Scientist: How does a binder grip a surface that mixes exposed aromatic rings with both acidic and basic side chains? That is the problem at this strand-and-helix site on the addiction module toxin RelE from Candidatus Sungbacteria.

The target sequence is: MPARKIEWIEYSSKYTRSFRKLPRGIQEKAREREYIFMADAFDPRLKTHKLHGIFQGYWGYSVDNKYRVIFRFLNGSDALFFDIGLHPIYGGSE

The starting nanobody is: EVQLQASGGGFVQPGGSLRLSCAASGATDDVDRMGWFRQAPGKEREFVSAIYARGPSIHYYADSVKGRFTISRDNSKNTVYLQMNSLRAEDTATYYCAWDLYYGGKGPITYWGQGTQVTVSS

Co-folded model of the target and the binder:
């Protein structure tokens, strides 16, 4: 299967605010994971998967075993990063 | 705060060349990505090219411009360039630059410049 390459990531204001609250180590890992994502949005290390319910049309991928990015694909090779944090698909703190 | 100034647009015949520049001022110490986008009247903005500080690839080009456009940067001047060769009528658009920056704990922020007009016509 061909890689799903991403050439530009657009950040929502929600993503930016949530990113600012992350521990520094997670911030660094999130930046590194973006490069994996850009090379192939479906790289197995990311565990990329569709979201459902209120996030219909969005996807999630793992930064580590606890933190995830919520995003959607845009036209062409772009993506919109909507949010980042602990298990955001559960809708509350864990 | 970062401010971006795009310049270098103009009128050119098909087959001609132009060089766009995008200069940044302000707090630019953690620049990660710089990109060019374009928008023709009545169309959505589209990606043209990007240059990244690091990653799996440094240079990115939309398929419609590969082989004709070259992106480059001069970090000492906080400036990115787009060399556009073999211009065609469909390249007519307003060209915008964008910079993604990471500020320590502030998170990634995208800044957009004012557009510069490129018109390719006989």

Colleague: Every structure and outcome here is computed, not measured. Numbering runs sequentially along each chain, without an antibody scheme. Each candidate carries substitutions in the nanobody and is compared with the baseline, the best design so far.

Scientist: What about p.Gly35Asn/p.Ile109Leu? In CDR1, Gly35 grazes target Trp8, and in CDR3, Ile109 grazes target Thr16.

Colleague: Predicted binding is far weaker, with no reliable pose. Asparagine may crowd a space that glycine leaves open, but either substitution could be responsible.

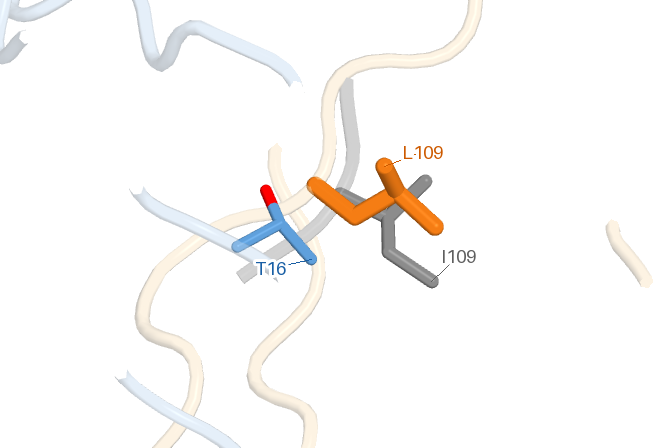
Here p.Ile109Leu is overlaid on the baseline pose near target Thr16, with the old side chain gray, the new one orange and the target blue. Only one of the repeated predictions is pictured each time, with dashes for its possible hydrogen bonds; the discussion ignores those that don't recur across predictions.

Scientist: And p.Arg54Tyr/p.Thr110Phe? Arg54 in CDR2 rests against target Tyr35, near the similarly charged target Arg31. Thr110 in CDR3 brushes target Tyr11.

Colleague: Computed binding goes down sharply, and the complex is uncertain. Any relief of repulsion may be outweighed by the difficulty of fitting the new rings.

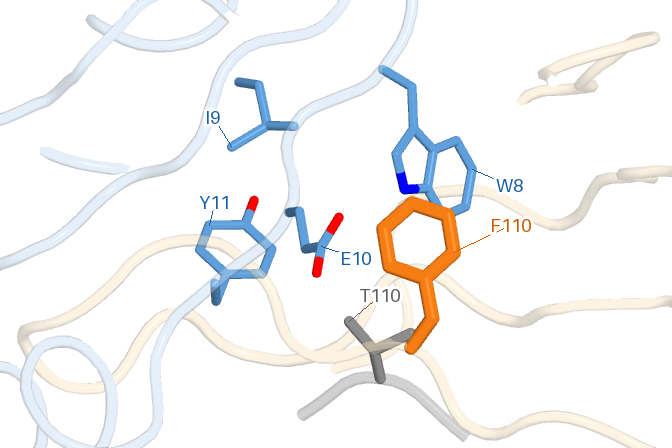
The overlay shows p.Thr110Phe beside target Trp8, Ile9, Glu10 and Tyr11.

Scientist: How does p.Asp30Asn/p.Lys106Thr fare? Asp30 in CDR1 has no lasting contact, while Lys106 in CDR3 skims target Thr16 and Arg20.

Colleague: Predicted affinity is about the same, so the baseline stays. Asn30 also lacks a partner, and Thr106 hydrogen-bonds through its backbone to target Arg20, with no evident net benefit.

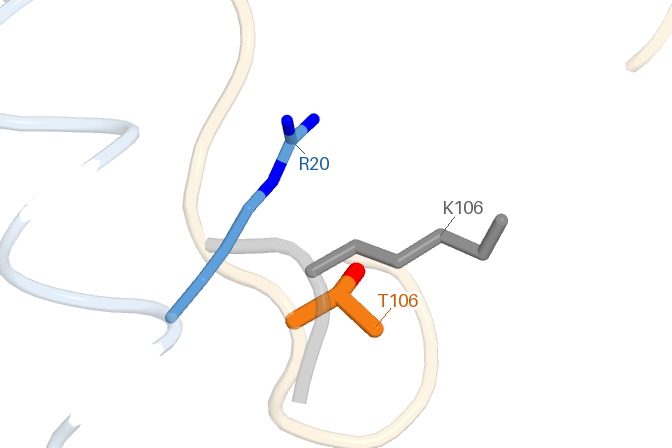
This view shows p.Lys106Thr with target Arg20.

Scientist: Take p.Asp32Phe in CDR1, where the aspartate lies just within reach of target Arg31.

Colleague: It underperforms in silico and has no dependable pose. An acid probably suits that positive neighbor better than a bulky, uncharged ring does.

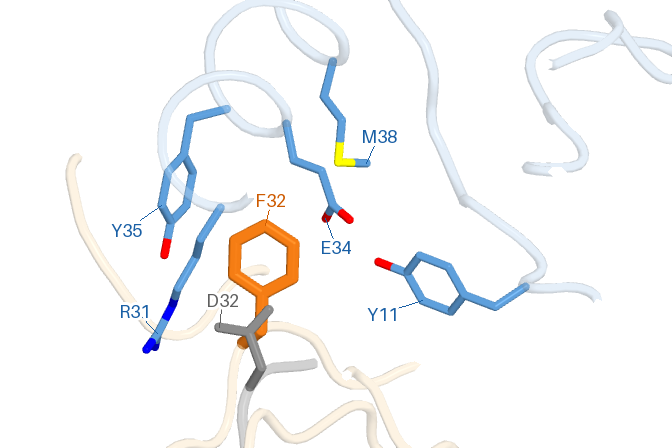
Target Tyr11, Arg31, Glu34, Tyr35 and Met38 appear around p.Asp32Phe.

Scientist: What happens with p.Arg33Leu/p.Pro56Val? Arg33 in CDR1 lies against target Trp8, hydrogen-bonds to target Tyr11 and forms a salt bridge with target Glu34. Pro56 in CDR2 leans on target Tyr35.

Colleague: The pair is expected to reduce affinity greatly, and no clear pose emerges. Leucine cannot replace arginine's polar bonds, a plausible cause, though losing the proline may also matter.

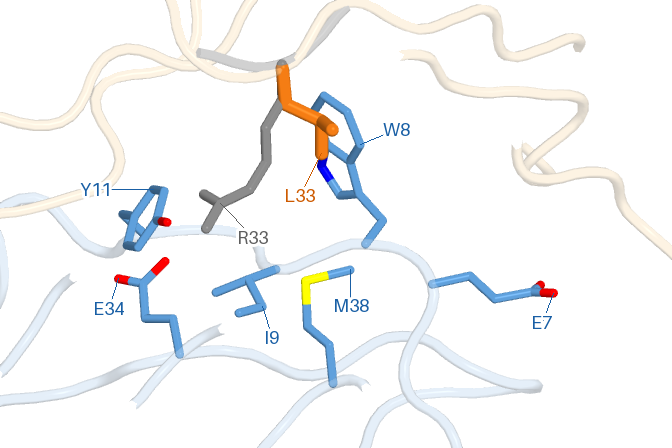
The overlay places p.Arg33Leu near target Trp8, Tyr11 and Glu34.

Scientist: Consider p.Gly105Met/p.Gly107Thr/p.Thr110Asp, all in CDR3. Both glycines graze target Arg20, Gly107 also brushes target Thr16 and Phe19, and Thr110 skims target Tyr11.

Colleague: Predicted affinity is much lower, without a trustworthy pose. The added side chains might distort the loop, or Asp110 might repel target Glu10; these effects cannot be separated.

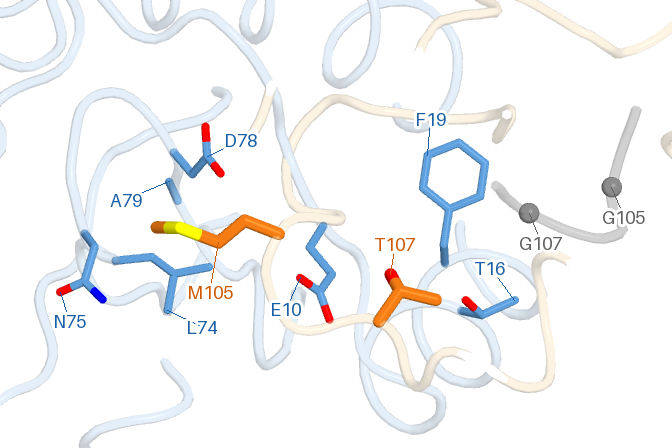
The overlay shows p.Gly105Met/p.Gly107Thr with target residues including Glu10, Thr16 and Phe19.

Scientist: And p.Asp100Ser/p.Gly104Tyr/p.Ile109Arg in CDR3? Asp100 sits against target Trp8 and Tyr11, Gly104 has no regular partner, and Ile109 grazes target Thr16.

Colleague: Computed binding goes up, making this the baseline. Tyr104 lies across target Phe19, Arg24, Gln27 and Glu28, and its backbone hydrogen-bonds to that glutamine. Ser100 keeps the contact with target Trp8, while Arg109 has no stable partner. CDR2 loses some contacts, including a hydrogen bond to the backbone of target Glu7. The ring's broad coverage of the helical surface may explain the gain, but it is not isolated from the other substitutions.

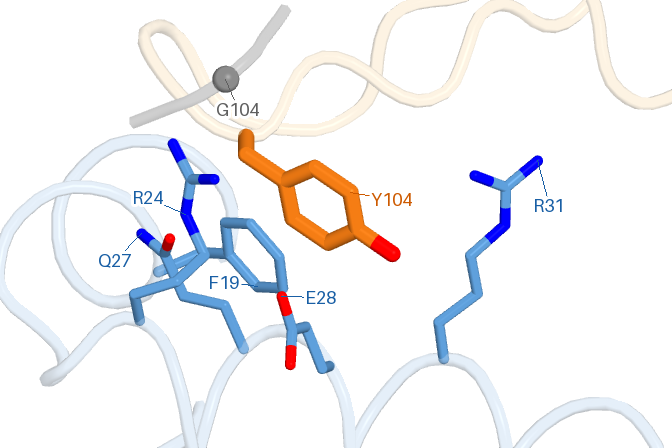
This close-up shows p.Gly104Tyr with target Phe19, Arg24, Gln27, Glu28 and Arg31.

Scientist: What of p.Asp32Val? In this baseline, Asp32 makes a salt bridge with target Arg31 and a hydrogen bond to target Tyr35.

Colleague: Predicted binding is weaker. Valine merely brushes target Arg31, and the binder's Ser100 and Tyr102 each lose some packing. As with phenylalanine, the missing carboxylate is the likely reason.

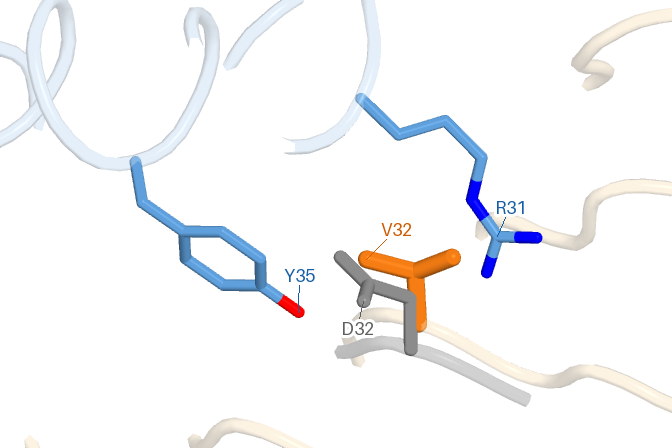
Target Arg31 and Tyr35 are drawn beside p.Asp32Val.

Scientist: How about p.Lys106Leu, replacing the lysine that skims target Thr16 and Arg20?

Colleague: Computed binding goes down. Leucine settles against target Arg20, but the binder's Pro108 loses its backbone hydrogen bond to target Thr16. The extra packing may come at the cost of shifting the loop.

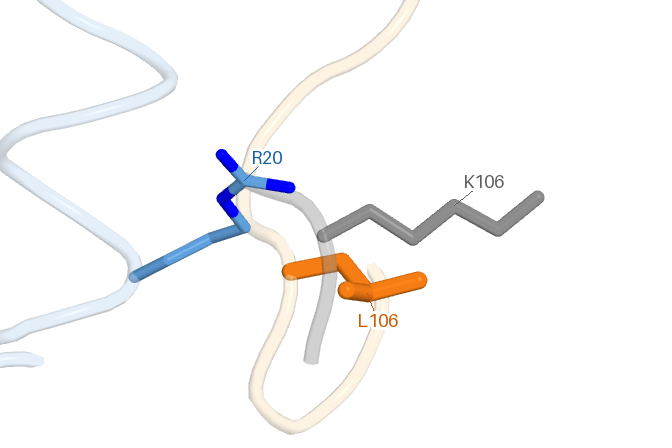
Here p.Lys106Leu appears with target Arg20.

Scientist: Take p.Tyr102Arg in CDR3. The tyrosine nestles against target Phe19, Arg31 and Glu34, and hydrogen-bonds to the glutamate.

Colleague: It underperforms badly in silico, with no settled pose. Arginine probably sacrifices aromatic packing while bringing positive charge close to target Arg31.

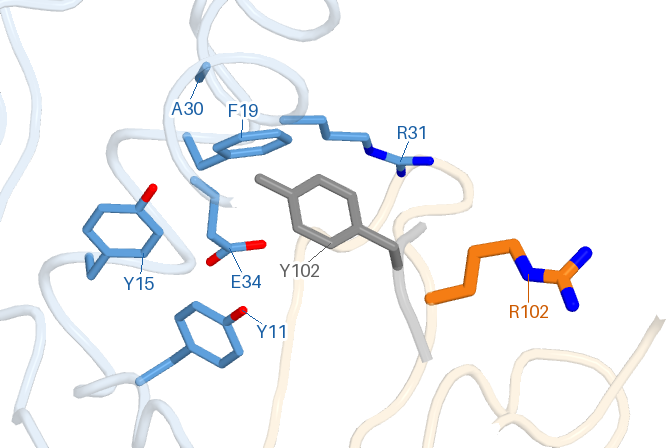
This view shows p.Tyr102Arg among target residues including Phe19, Arg31 and Glu34.

Scientist: And p.Pro108Leu? This CDR3 proline tucks against target Tyr11, Tyr15 and Phe19, with a backbone hydrogen bond to target Thr16.

Colleague: Predicted affinity is far lower, and the binder's placement is uncertain. Proline's compact ring likely fits those aromatics and holds the loop in shape. Leucine is just as nonpolar, but larger and more flexible.

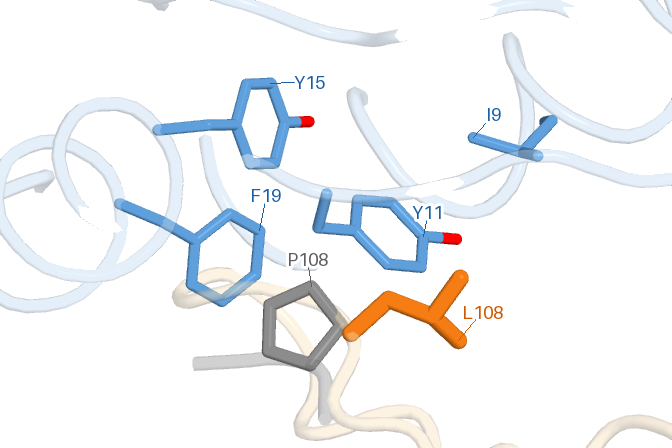
The overlay sets p.Pro108Leu beside target Ile9, Tyr11, Tyr15 and Phe19.

Scientist: What does p.Tyr102Arg/p.Pro108Ile do? It replaces both of those rings, which meet at target Phe19.

Colleague: Predicted binding is much weaker, and the nanobody docks differently. Arg102 hydrogen-bonds to target Tyr11 and pairs with target Glu34, but sits near target Arg31. Ile108 makes a backbone-to-backbone hydrogen bond with target Ile9 and also contacts target Tyr11, Glu34 and Met38. These new interactions apparently cannot replace the original fit.

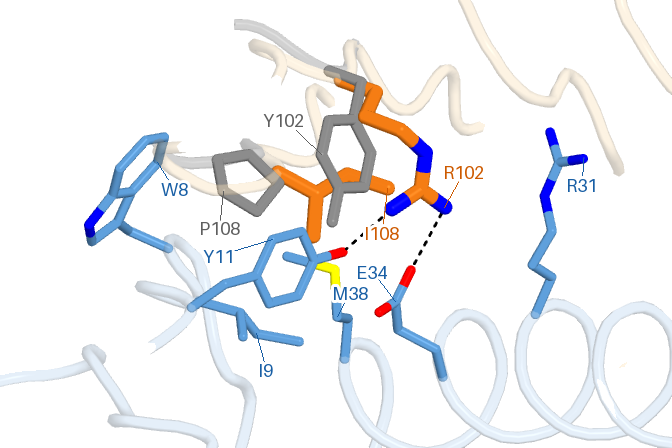
The old binder is laid onto the new pose to show p.Tyr102Arg/p.Pro108Ile near target Ile9, Tyr11, Arg31, Glu34 and Met38.

Scientist: Consider p.Ala98Asp/p.Gly107Trp in CDR3. Ala98 sits against target Trp8, and Gly107 brushes target Thr16, Phe19 and Arg20.

Colleague: Computed binding goes down steeply, leaving no convincing pose. Burying an acid against the target's tryptophan could be costly, as could forcing a large ring into the glycine's place.

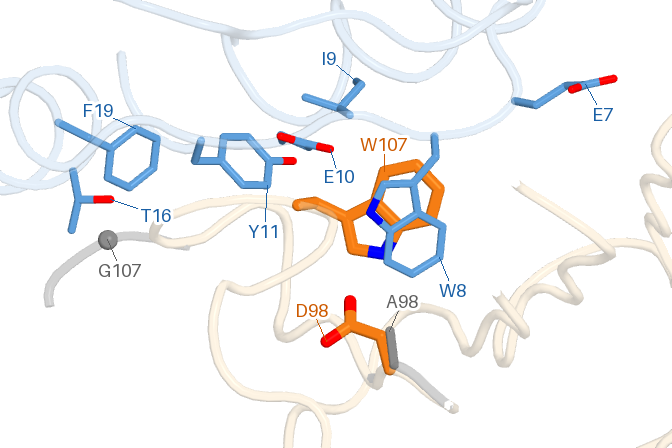
The overlay shows p.Ala98Asp/p.Gly107Trp with target residues including Trp8, Thr16 and Phe19.

Scientist: What about p.Asp32Asn/p.Lys106Arg? Asp32 bonds to target Arg31 and Tyr35, while Lys106 skims target Thr16 and Arg20.

Colleague: This is expected to reduce affinity. Both new residues make only glancing contacts, and the binder's Tyr102 and Tyr104 lose some packing, although its Asp30 now pairs with target Arg31. Asparagine keeps aspartate's shape without its charge, so the result fits a need for an acid at 32, though Arg106 may contribute.

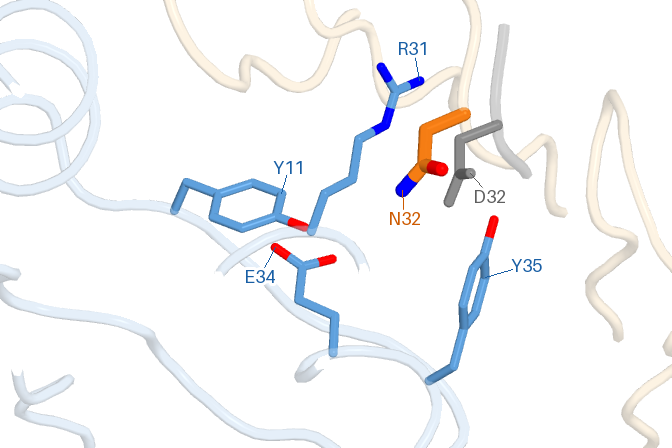
Target Tyr11, Arg31, Glu34 and Tyr35 are shown around p.Asp32Asn.

Scientist: And p.Arg54Asn/p.Tyr102Lys/p.Pro108Asn? Arg54 lies near the like charge of target Arg31. Tyr102 contacts target Phe19, Arg31 and Glu34, and Pro108 occupies the target's aromatic patch.

Colleague: Predicted affinity is much lower, and no pose is credible. Swapping both rings for polar chains probably costs more than removing the repulsion could return.

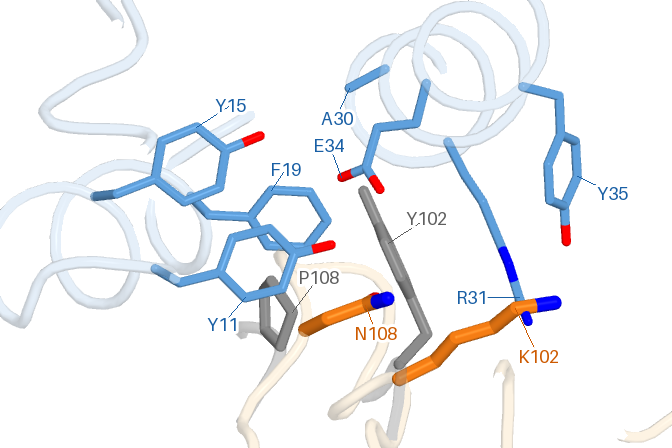
The overlay shows p.Tyr102Lys/p.Pro108Asn near target Tyr11, Tyr15, Phe19, Arg31 and Glu34.

Scientist: How does p.Gly105Asp fare? The glycine only grazes target Arg20.

Colleague: It outperforms the baseline in silico and replaces it. Asp105 still only grazes that arginine, and the framework's Tyr60 gains contact with target Met38. The contacts do not really explain the gain, though longer-range attraction to the target's arginines is plausible.

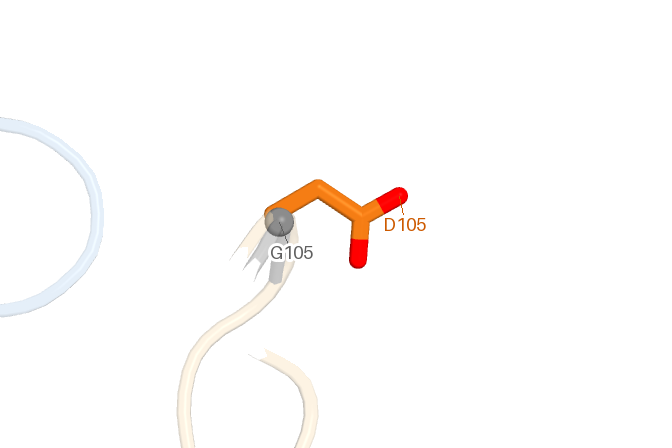
This close-up shows p.Gly105Asp, with no target residue near enough to draw.

Scientist: Take p.Tyr102Phe/p.Tyr103Ser. Tyr102 rests on target Phe19, Arg31 and Glu34, hydrogen-bonding to the glutamate, while its CDR3 neighbor Tyr103 brushes target Phe19.

Colleague: Predicted binding is stronger, so this becomes the baseline. Phe102 stays against target Phe19 and Arg31 but releases the glutamate, and Ser103 has no steady partner. The binder's Asp105 now forms a salt bridge with target Arg24, and its Thr110 meets target Glu10, though hydrogen bonds to target Tyr35 and Asn75 disappear. The loop may be settling better, through either substitution. At 102, the ring seems to matter more than the hydroxyl.

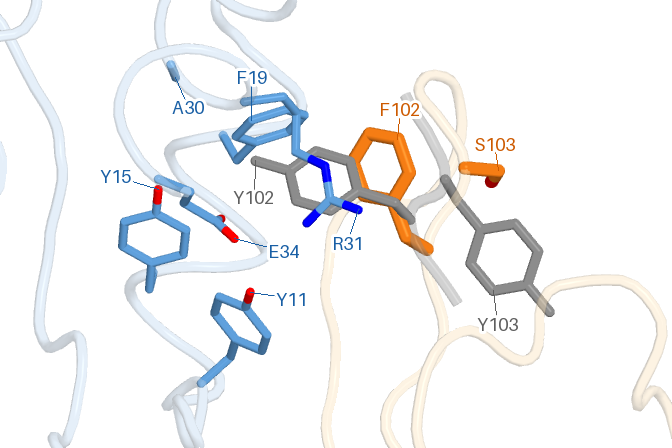
Here p.Tyr102Phe/p.Tyr103Ser appears with target residues including Phe19, Arg31 and Glu34.

Scientist: What about p.Met34Tyr/p.Pro108Gln? Met34 in CDR1 grazes target Trp8. Pro108 contacts target Tyr11, Tyr15 and Phe19, and its backbone bonds to target Thr16.

Colleague: Computed binding goes down markedly. Tyr34 still only grazes target Trp8. Gln108 keeps the backbone bond and the contact with target Tyr11, but leaves the other aromatics. The binder's Asp105 loses its salt bridge, and its Thr110 releases the target strand. Losing proline's fit is a likely cause, although Tyr34 may share the blame.

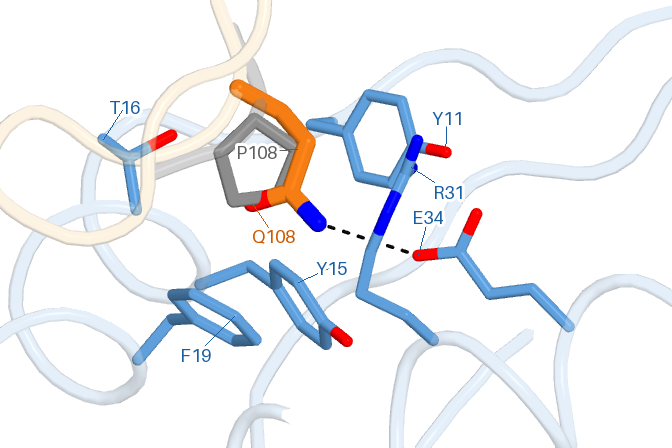
This view shows p.Pro108Gln with target residues including Tyr11, Tyr15, Thr16 and Phe19.

Scientist: Which design is best overall?

Colleague: The one carrying p.Asp100Ser/p.Tyr102Phe/p.Tyr103Ser/p.Gly104Tyr/p.Gly105Asp/p.Ile109Arg, all in CDR3. Its predicted binding is far stronger than the starting nanobody's, and its interface is modelled with confidence.

Its sequence is: EVQLQASGGGFVQPGGSLRLSCAASGATDDVDRMGWFRQAPGKEREFVSAIYARGPSIHYYADSVKGRFTISRDNSKNTVYLQMNSLRAEDTATYYCAWSLFSYDKGPRTYWGQGTQVTVSS

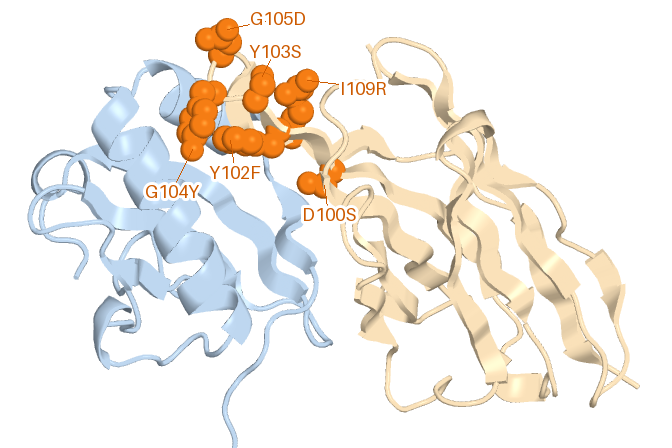
The whole complex has the target in pale blue, the binder in pale orange and side chains that differ from the start as orange spheres.

Scientist: So what does this target want from a binder?

Colleague: The predictions favor enclosing target Trp8 with the binder's Phe37, Phe47 and Arg33, plus small side chains at 50, 98 and 100. On the target's aromatic and helical surface, they favor proline at binder position 108 and an aromatic ring at 102, with tyrosine at 104 a probable help. Charges do best matched: binder Asp32 with target Arg31, Asp105 with target Arg24, Arg33 with target Glu34, and Arg45 with target Glu10.

They argue against removing the acid at 32, putting a positive charge at 102, replacing Pro108, or placing leucine at 106. Larger side chains at binder positions 35, 98, 107 and 110 also look risky, though those appear only in combinations.